# Tuning a minibinder against a bacterial RNA methyltransferase

The target was ribosomal RNA small subunit methyltransferase E from *Corynebacterium*.

Target sequence: MSLPVFFASAPLSQVGEATELTGPEARHAVTVKRIGLGERIQLIDGAGRWAEIEVTETVGKDHLTGVVLNAGECERPEPYVIVVQALPKAERSELAVDLATQAGADEIIPWQAARCIAKWQGAKRSKGVQKWQSAAAAAAKQSRRVTVPEVWEPVSTAQLAQLIDGHTAVVLHEEASQPLAQLAPEFSGTVFLIVGPEGGIGDDEVALLRSAGAQPVVLGPQVLRTASAAMVALSVIGAATSRWGG

Starting binder: GANNYKKFIVLKFIFFVKRKFGDYVSEEEVERFKQRVEATEPEKYEERLEKDYEAIARILENNPEISEKQKRILLAQLKYRYEQYMKELERAE

Backbone model:
């Protein structure tokens, strides 16, 4: 059974060392989750390192100490999947990040596609990235991942084309004939998984992404909402490759 | 292709610094770091990342508003992330 996960307050300690958790994360552990003496929890740094600790003391509502029983670092997944998520409508925005994180996204790039209803400009840009990063962190803890997918600064379609050139890239496109499942067993290295907005990807954008090497693909016969599409695609990739033991 | 992705990795470090150390590294300093990355020749991205790390570490070390205990924590966090991005850059080779 996996352990409850909390973000470390400081760099992770070595086996046998004392450590502490403080601040809002400790409040979540002590007060909300009611972690007590003798219980085991996992501390993570969000980048793949973890420490299993046994709680030795709780102080007030927002402080605990423990001793490190075990520690390690997770392996980089192969293939490494970067989800490029066109900005969904505001009410589904963090849901897309939550679902992609649960399904194993390694990084998430917000994409300001031409047909996005949401526009991230000025202060909304920084706020949007912050909300997505918070959603990724929460989803990683909830799904007991030791890695939190890093959320990037948003990219335009032109910047996306430059980024993917020379890499494996697929773009989910309802009118495509190539099933993702047929390509996924061949994936290796870094893979860009590109998900369009509710309004679809414009013809000029598809042409640009194709010229940069992206292959249009289809998932299954059902039409998926943009918020769900990355999770389904990640599952196809996971099942077809060594990511999920495939 | 690969050169654009390597540049993107080096920029990731700068954006991490903006998000995590913004109380100590000004927006003007962040912009100067970004401009230096943009001006960097592709074969020098590893050197650029190392120089940016060292410069940011010096900014934290030299800040009198940060206690010595806080400096140790912040520098350790910075070093760990620098090492992760350096590994990522090496993999992109």
């Amino acid at each position: 059974m996996s352990l409850p996960v909390f973000f470390a307050s400081a760099p992770l300690s070595q086996v046998g060392e004392a450590t502490e958790l403080t601040g809002p994360e400790a409040r979540h552990a002590v007060t909300v989750k009611r972690i007590g003496l003798g219980e085991r929890i996992q501390l993570i740094d969000g980048a793949g390192r973890w420490a299993e600790i046994e709680v030795t003391e709780t102080v007030g509502k927002d402080h605990l100490t423990g001793v490190v029983l075990n520690a390690g670092e997770c392996e980089r997944p192969e293939p490494y999947v970067i989800v490029v998520q066109a900005l969904p409508k505001a009410e589904r925005s963090e849901l897309a990040v939550d679902l992609a994180t649960q399904a194993g996204a390694d990084e998430i790039i917000p994409w300001q596609a031409a047909r996005c209803i949401a526009k991230w400009q000025g202060a909304k840009r920084s706020k949007g990235v912050q909300k997505w990063q918070s959603a990724a962190a929460a989803a990683a803890k909830q799904s007991r991942r030791v890695t939190v997918p890093e959320v990037w600064e948003p990219v335009s379609t032109a910047q996306l084309a430059q980024l993917i050139d020379g890499h494996t890239a697929v773009v989910l496109h309802e009118e495509a004939s190539q099933p993702l499942a047929q390509l996924a067993p061949e994936f290796s290295g870094t893979v860009f998984l590109i998900v369009g907005p509710e309004g679809g990807i414009g013809d000029d954008e598809v042409a640009l992404l194709r010229s940069a090497g992206a292959q249009p693909v289809v998932l299954g016969p059902q039409v998926l909402r943009t918020a769900s599409a990355a999770m389904v695609a990640l599952s196809v990739i996971g099942a077809a490759t060594s990511r999920w033991g495939g | 292709g690969a050169n654009n992705y390597k540049k993107f990795i080096v920029l990731k470090f700068i954006f991490f610094v903006k998000r995590k150390f913004g109380d100590y590294v000004s927006e003007e300093e962040v912009e100067r770091f970004k401009q230096r990355v943009e001006a960097t020749e592709p074969e020098k991205y590893e050197e650029r990342l190392e120089k940016d790390y060292e410069a940011i570490a010096r900014i934290l070390e030299n800040n009198p508003e940060i206690s010595e205990k806080q400096k140790r924590i912040l520098l350790a966090q910075l070093k760990y992330r620098y090492e992760q991005y350096m590994k990522e850059l090496e993999r992109a080779e």

All structures and effects on binding described here were computed predictions, not measurements.

## Trial 1: A2K + Y5G + Y80W

In the binder's first helix, A2 grazed target D165 and H167, while Y5 nestled against target I82, L163, H167 and F192. Binder Y80, in the fourth helix, contacted target A47 and hydrogen-bonded to R49.

The variant ranked far lower than the start, which remained the baseline. It could not be placed reliably on the target, so no contacts explained the drop.

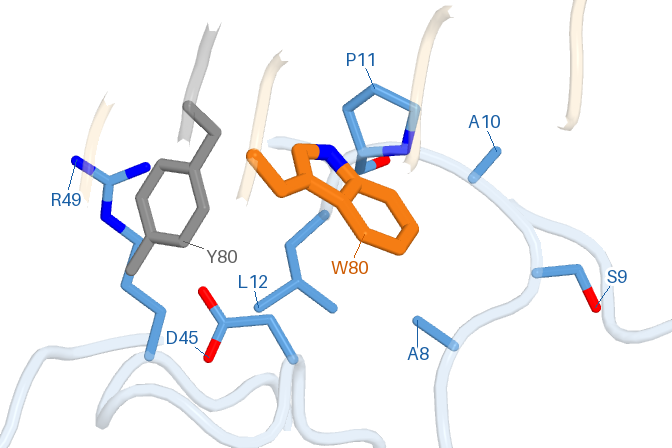
Y80W near target D45 and R49, with the old side chain in gray, the new one in orange and target residues in blue. Dashes in these pictures mark polar contacts in a single prediction; the text counts only contacts that most of the models share.

## Trial 2: N4Y + Y80R

Binder N4 rested on target Q162, and binder Y80 lay against target A47 and R49.

The pair came out ahead in the prediction and became the baseline. Y4 additionally reached target L163, and binder G1 gained a backbone hydrogen bond with target Q162. R80 formed salt bridges with target D45 and E73 and hydrogen-bonded to the A47 backbone, plausibly outweighing repulsion from target R49. Either mutation could have supplied the gain.

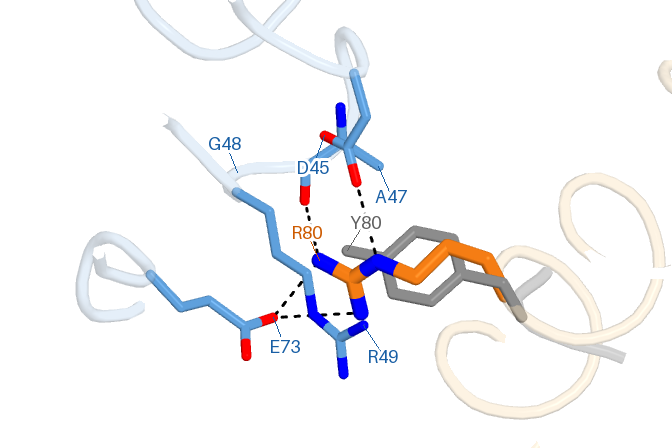
Y80R among target D45, A47, R49 and E73.

## Trial 3: A2S + F8N + R91M

Binder A2 skimmed target D165, F8 pressed against target W152, V155 and L163, and R91 lay against the similarly charged target R76.

The mutations were predicted to be tolerated, without displacing the baseline. S2 remained peripheral, N8 kept only W152, and M91 touched R76 without repulsion. Lost packing and relieved repulsion may have canceled out.

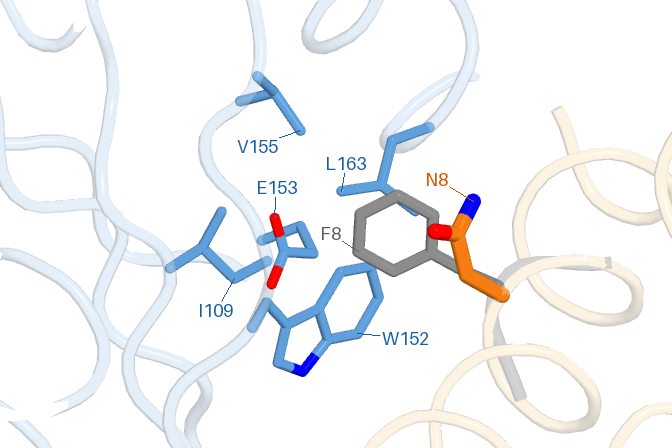
F8N beside target W152, V155 and L163.

## Trial 4: Y5L + R19A + R80G

Binder Y5 contacted target L163, H167 and F192. Further along that helix, R19 touched target Q133 and paired with E150, while binder R80 bridged target D45 and E73.

Predicted affinity was far lower, and the baseline stayed. L5 retained only L163, A19 had no lasting partner, and G80 merely brushed target R49. Losing packing and salt bridges together probably explained the fall.

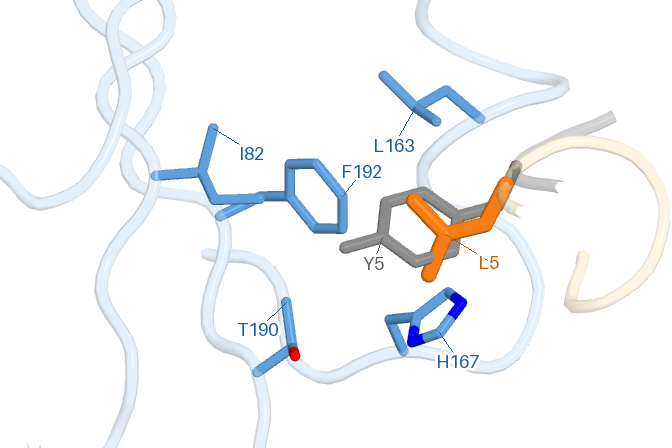
Y5L facing target I82, L163, H167 and F192.

## Trial 5: R19L + R81K

Both binder arginines, on the first and fourth helices, formed salt bridges with target E150.

This variant underperformed in silico and was dropped. K81 preserved its bridge, whereas L19 only grazed target V129, Q130 and V151. Leucine may have suited this polar patch poorly, and new bridges from binder K18 and K34 to target E153 apparently did not compensate.

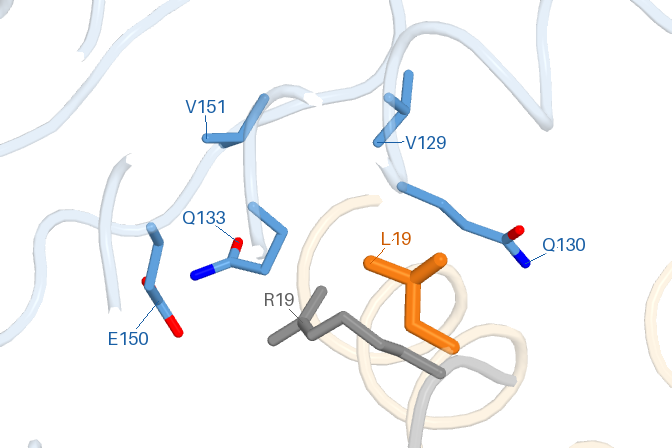
R19L near target V129, Q130, Q133, E150 and V151.

## Trial 6: Y5W + F8R + E47K

Binder Y5 and F8 covered a largely hydrophobic surface including target W152, L163 and F192. E47, in the binder's third helix, made no consistent contact.

The combination ranked lower and was discarded. W5 touched target I82, W152, L163 and F192, while K47 stayed uninvolved. R8 hydrogen-bonded to the target E153 backbone but brought charge beside W152 and L163. That charge, or tryptophan's bulk, may have been costly.

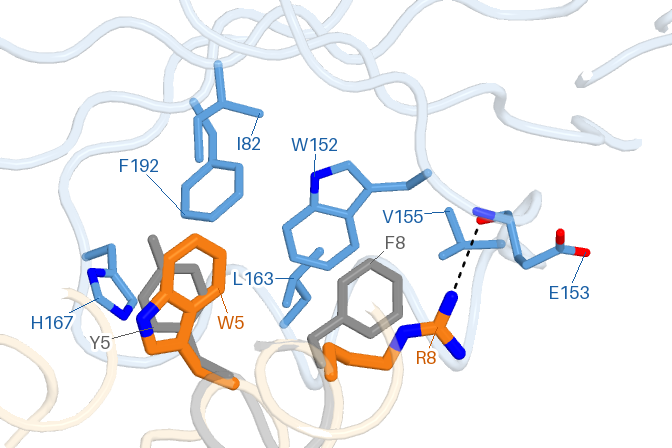
Y5W and F8R with target I82, W152, E153, L163 and F192.

## Trial 7: G1K + R81K + E88D

Binder G1 shared a backbone hydrogen bond with target Q162, R81 paired with target E150, and E88 sat near the likewise acidic target E107.

Predicted affinity was essentially unchanged, so the baseline stood. K81 kept its pairing, and D88 gained a salt bridge to target R76 while remaining near E107. Possibly offsetting this, K1 lost the backbone bond and binder R19 lost its E150 bridge.

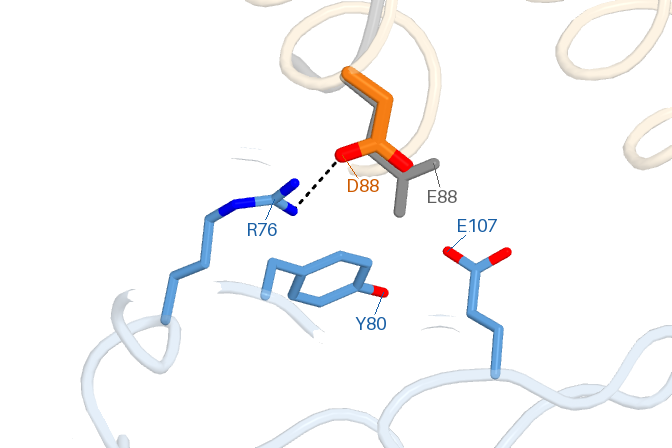
E88D near the target's R76, Y80 and E107.

## Trial 8: F15W

F15, on the binder's first helix, leaned on target E153.

This lone mutation was predicted to be advantageous and joined the baseline. W15 covered target W152 as well as E153, suggesting that the broader ring made better use of this strand. Elsewhere, binder K12 reached target E150 and K34 bridged to target E153, while F8 left target L163 and R81 lost its E150 bridge.

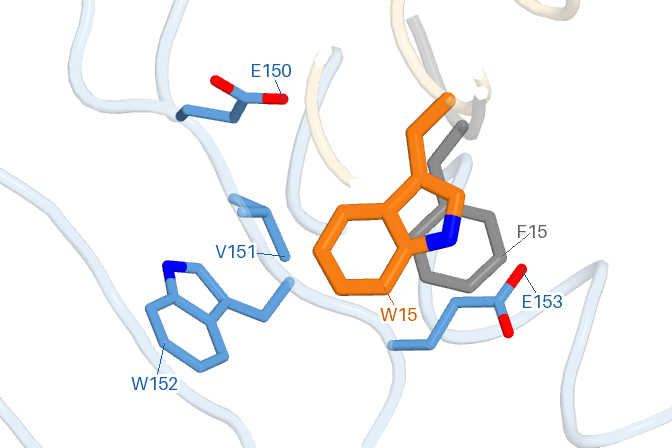
F15W along target E150, V151, W152 and E153.

## Trial 9: I73Y

I73, on the binder's fourth helix, sat against target loop residues A10 and P11.

Tyrosine came out behind in the prediction and was not kept. It added contact with target S9 and a hydrogen bond to the target A8 backbone, so local contacts did not explain the result. Binder K12 and K34 lost their recently gained interactions, perhaps because the larger ring shifted the binder.

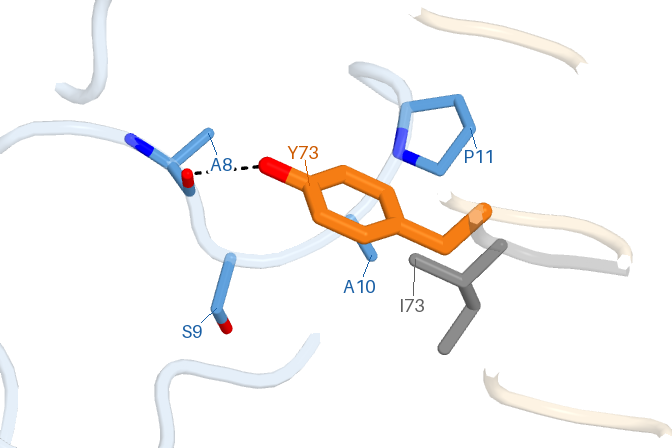
I73Y beside target A8, S9, A10 and P11.

## Trial 10: A2K + F8M + F16Y

Binder A2 skimmed target D165, F8 rested on target W152, and F16 had no regular partner.

Together, the mutations outperformed the baseline in silico, and all were carried forward. M8 retained W152, K2 grazed target D165 and H167, and Y16 brushed target E150. These small contact changes offered no clear explanation.

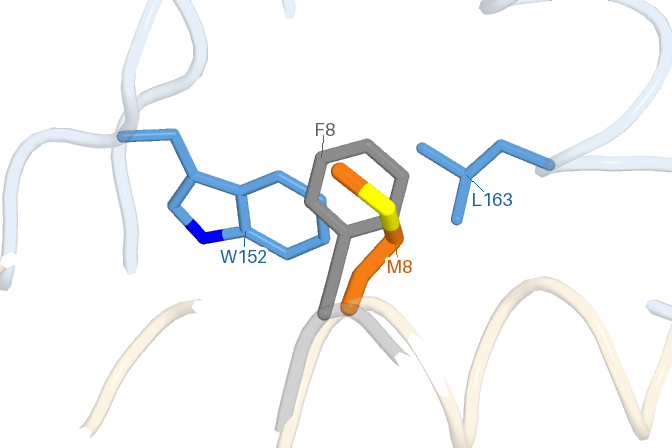
F8M next to target W152 and L163.

## Trial 11: Y4T + R80N

Binder Y4 lay across target Q159, Q162 and L163, while R80 engaged target D45, E73, A47 and R49.

The pair was predicted to be damaging, leaving the baseline in place. T4 lost Q159, and N80 made just a hydrogen bond to R49. Both replacements were shorter, and neutral asparagine could not form salt bridges, so either loss may have mattered.

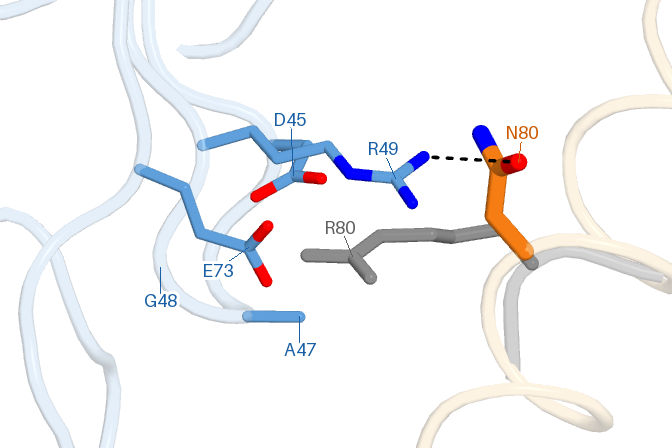
R80N among target D45, A47, R49 and E73.

## Trial 12: R19E + R81W

Binder R19 contacted target Q133 and E150, while R81 only skimmed target A47 and E150.

The variant fell far behind in the prediction and was set aside. E19 lost the salt bridge and was probably repelled by E150, which paired with binder K12 instead. W81 settled on target G46 and A47, possibly crowding binder R80, whose hydrogen bond to A47 disappeared.

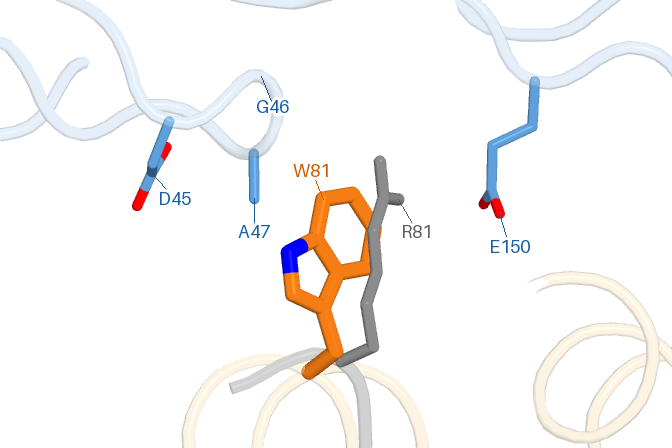
R81W near target D45, G46, A47 and E150.

## Trial 13: G1Q + Y4W + K69A

Binder G1 hydrogen-bonded to target Q162, Y4 spanned target Q159, Q162 and L163, and K69 grazed target E20.

This set ranked far below the baseline and was not adopted. Q1 lost the backbone bond, W4 lost L163, and A69 had no stable contact. That bond had also vanished in trial 7 without a net penalty, making W4 a plausible but unproven cause.

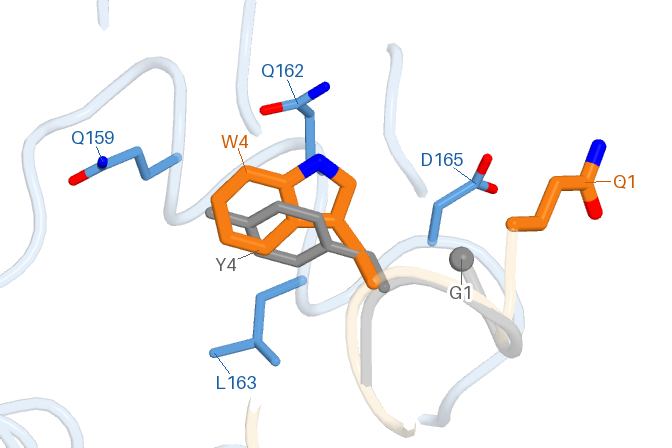
Y4W and G1Q beside target Q159, Q162, L163 and D165.

## Trial 14: R19Q + R81N

Binder R19 touched target Q133 and bridged to E150, with R81 loosely contacting target A47 and E150.

Predicted affinity dropped sharply, and the baseline held. Q19 only brushed target V129, Q130 and Q133, and N81 disengaged. Although binder K12 picked up E150, removing both positive charges near that acid was probably unfavorable.

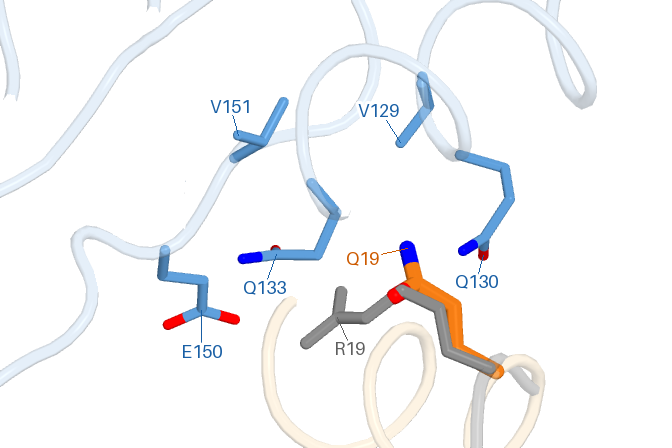
R19Q near target V129, Q130, Q133 and E150.

## Trial 15: Y5M

Binder Y5 was tucked against target I82, L163, H167 and F192.

Methionine ranked about level, so tyrosine stayed. M5 contacted target W152 and L163, and binder K12 gained a bridge to target E150. A flexible hydrophobic chain could apparently stand in for the ring.

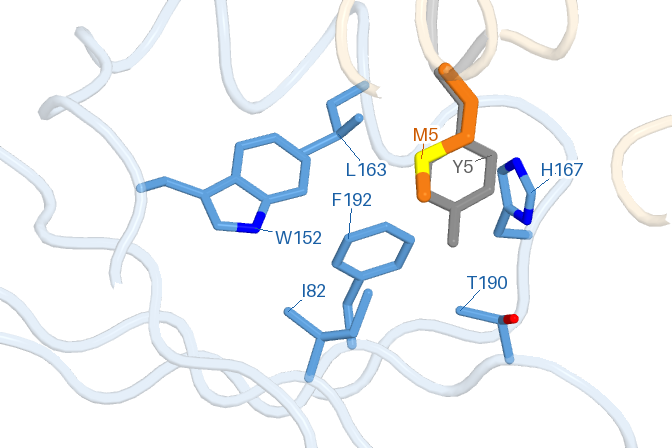
Y5M among target I82, W152, L163, H167 and F192.

## What this target wants from a binder

The best design carried A2K + N4Y + F8M + F15W + F16Y + Y80R and ranked far higher than the start, with a confidently predicted interface.

Final binder: GKNYYKKMIVLKFIWYVKRKFGDYVSEEEVERFKQRVEATEPEKYEERLEKDYEAIARILENNPEISEKQKRILLAQLKRRYEQYMKELERAE

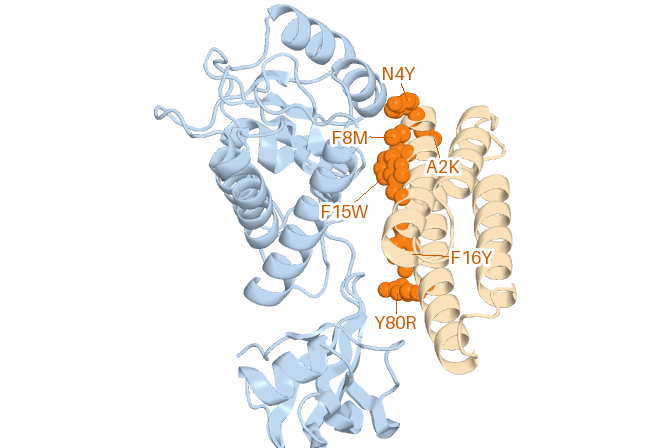
The final complex, with the target in pale blue, the binder in pale orange and side chains changed from the start as orange spheres.

On the binder's first helix, the predictions favored a largely hydrophobic face: tyrosine at 4 against target Q159, Q162 and L163, tyrosine or methionine at 5 beside target L163, and tryptophan at 15 over target W152 and E153. Only F15W showed a gain in isolation. Position 8 accepted phenylalanine, methionine or asparagine against target W152.

Around that face, they favored positive charges opposite acids: binder R80 at target D45 and E73, and binder R19 near target E150, although that particular bridge was dispensable in trial 7. Binder K12 at target E107, A76 at target P11 and Y85 at target E150 also supported the modeled interface but were never varied.

The predictions disfavored tyrosine at binder position 73 despite its extra contacts. They also disfavored combinations that replaced R19 or R80, put threonine or tryptophan at 4, glycine or tryptophan at 5, or arginine at 8, though none of those mutations was tested alone.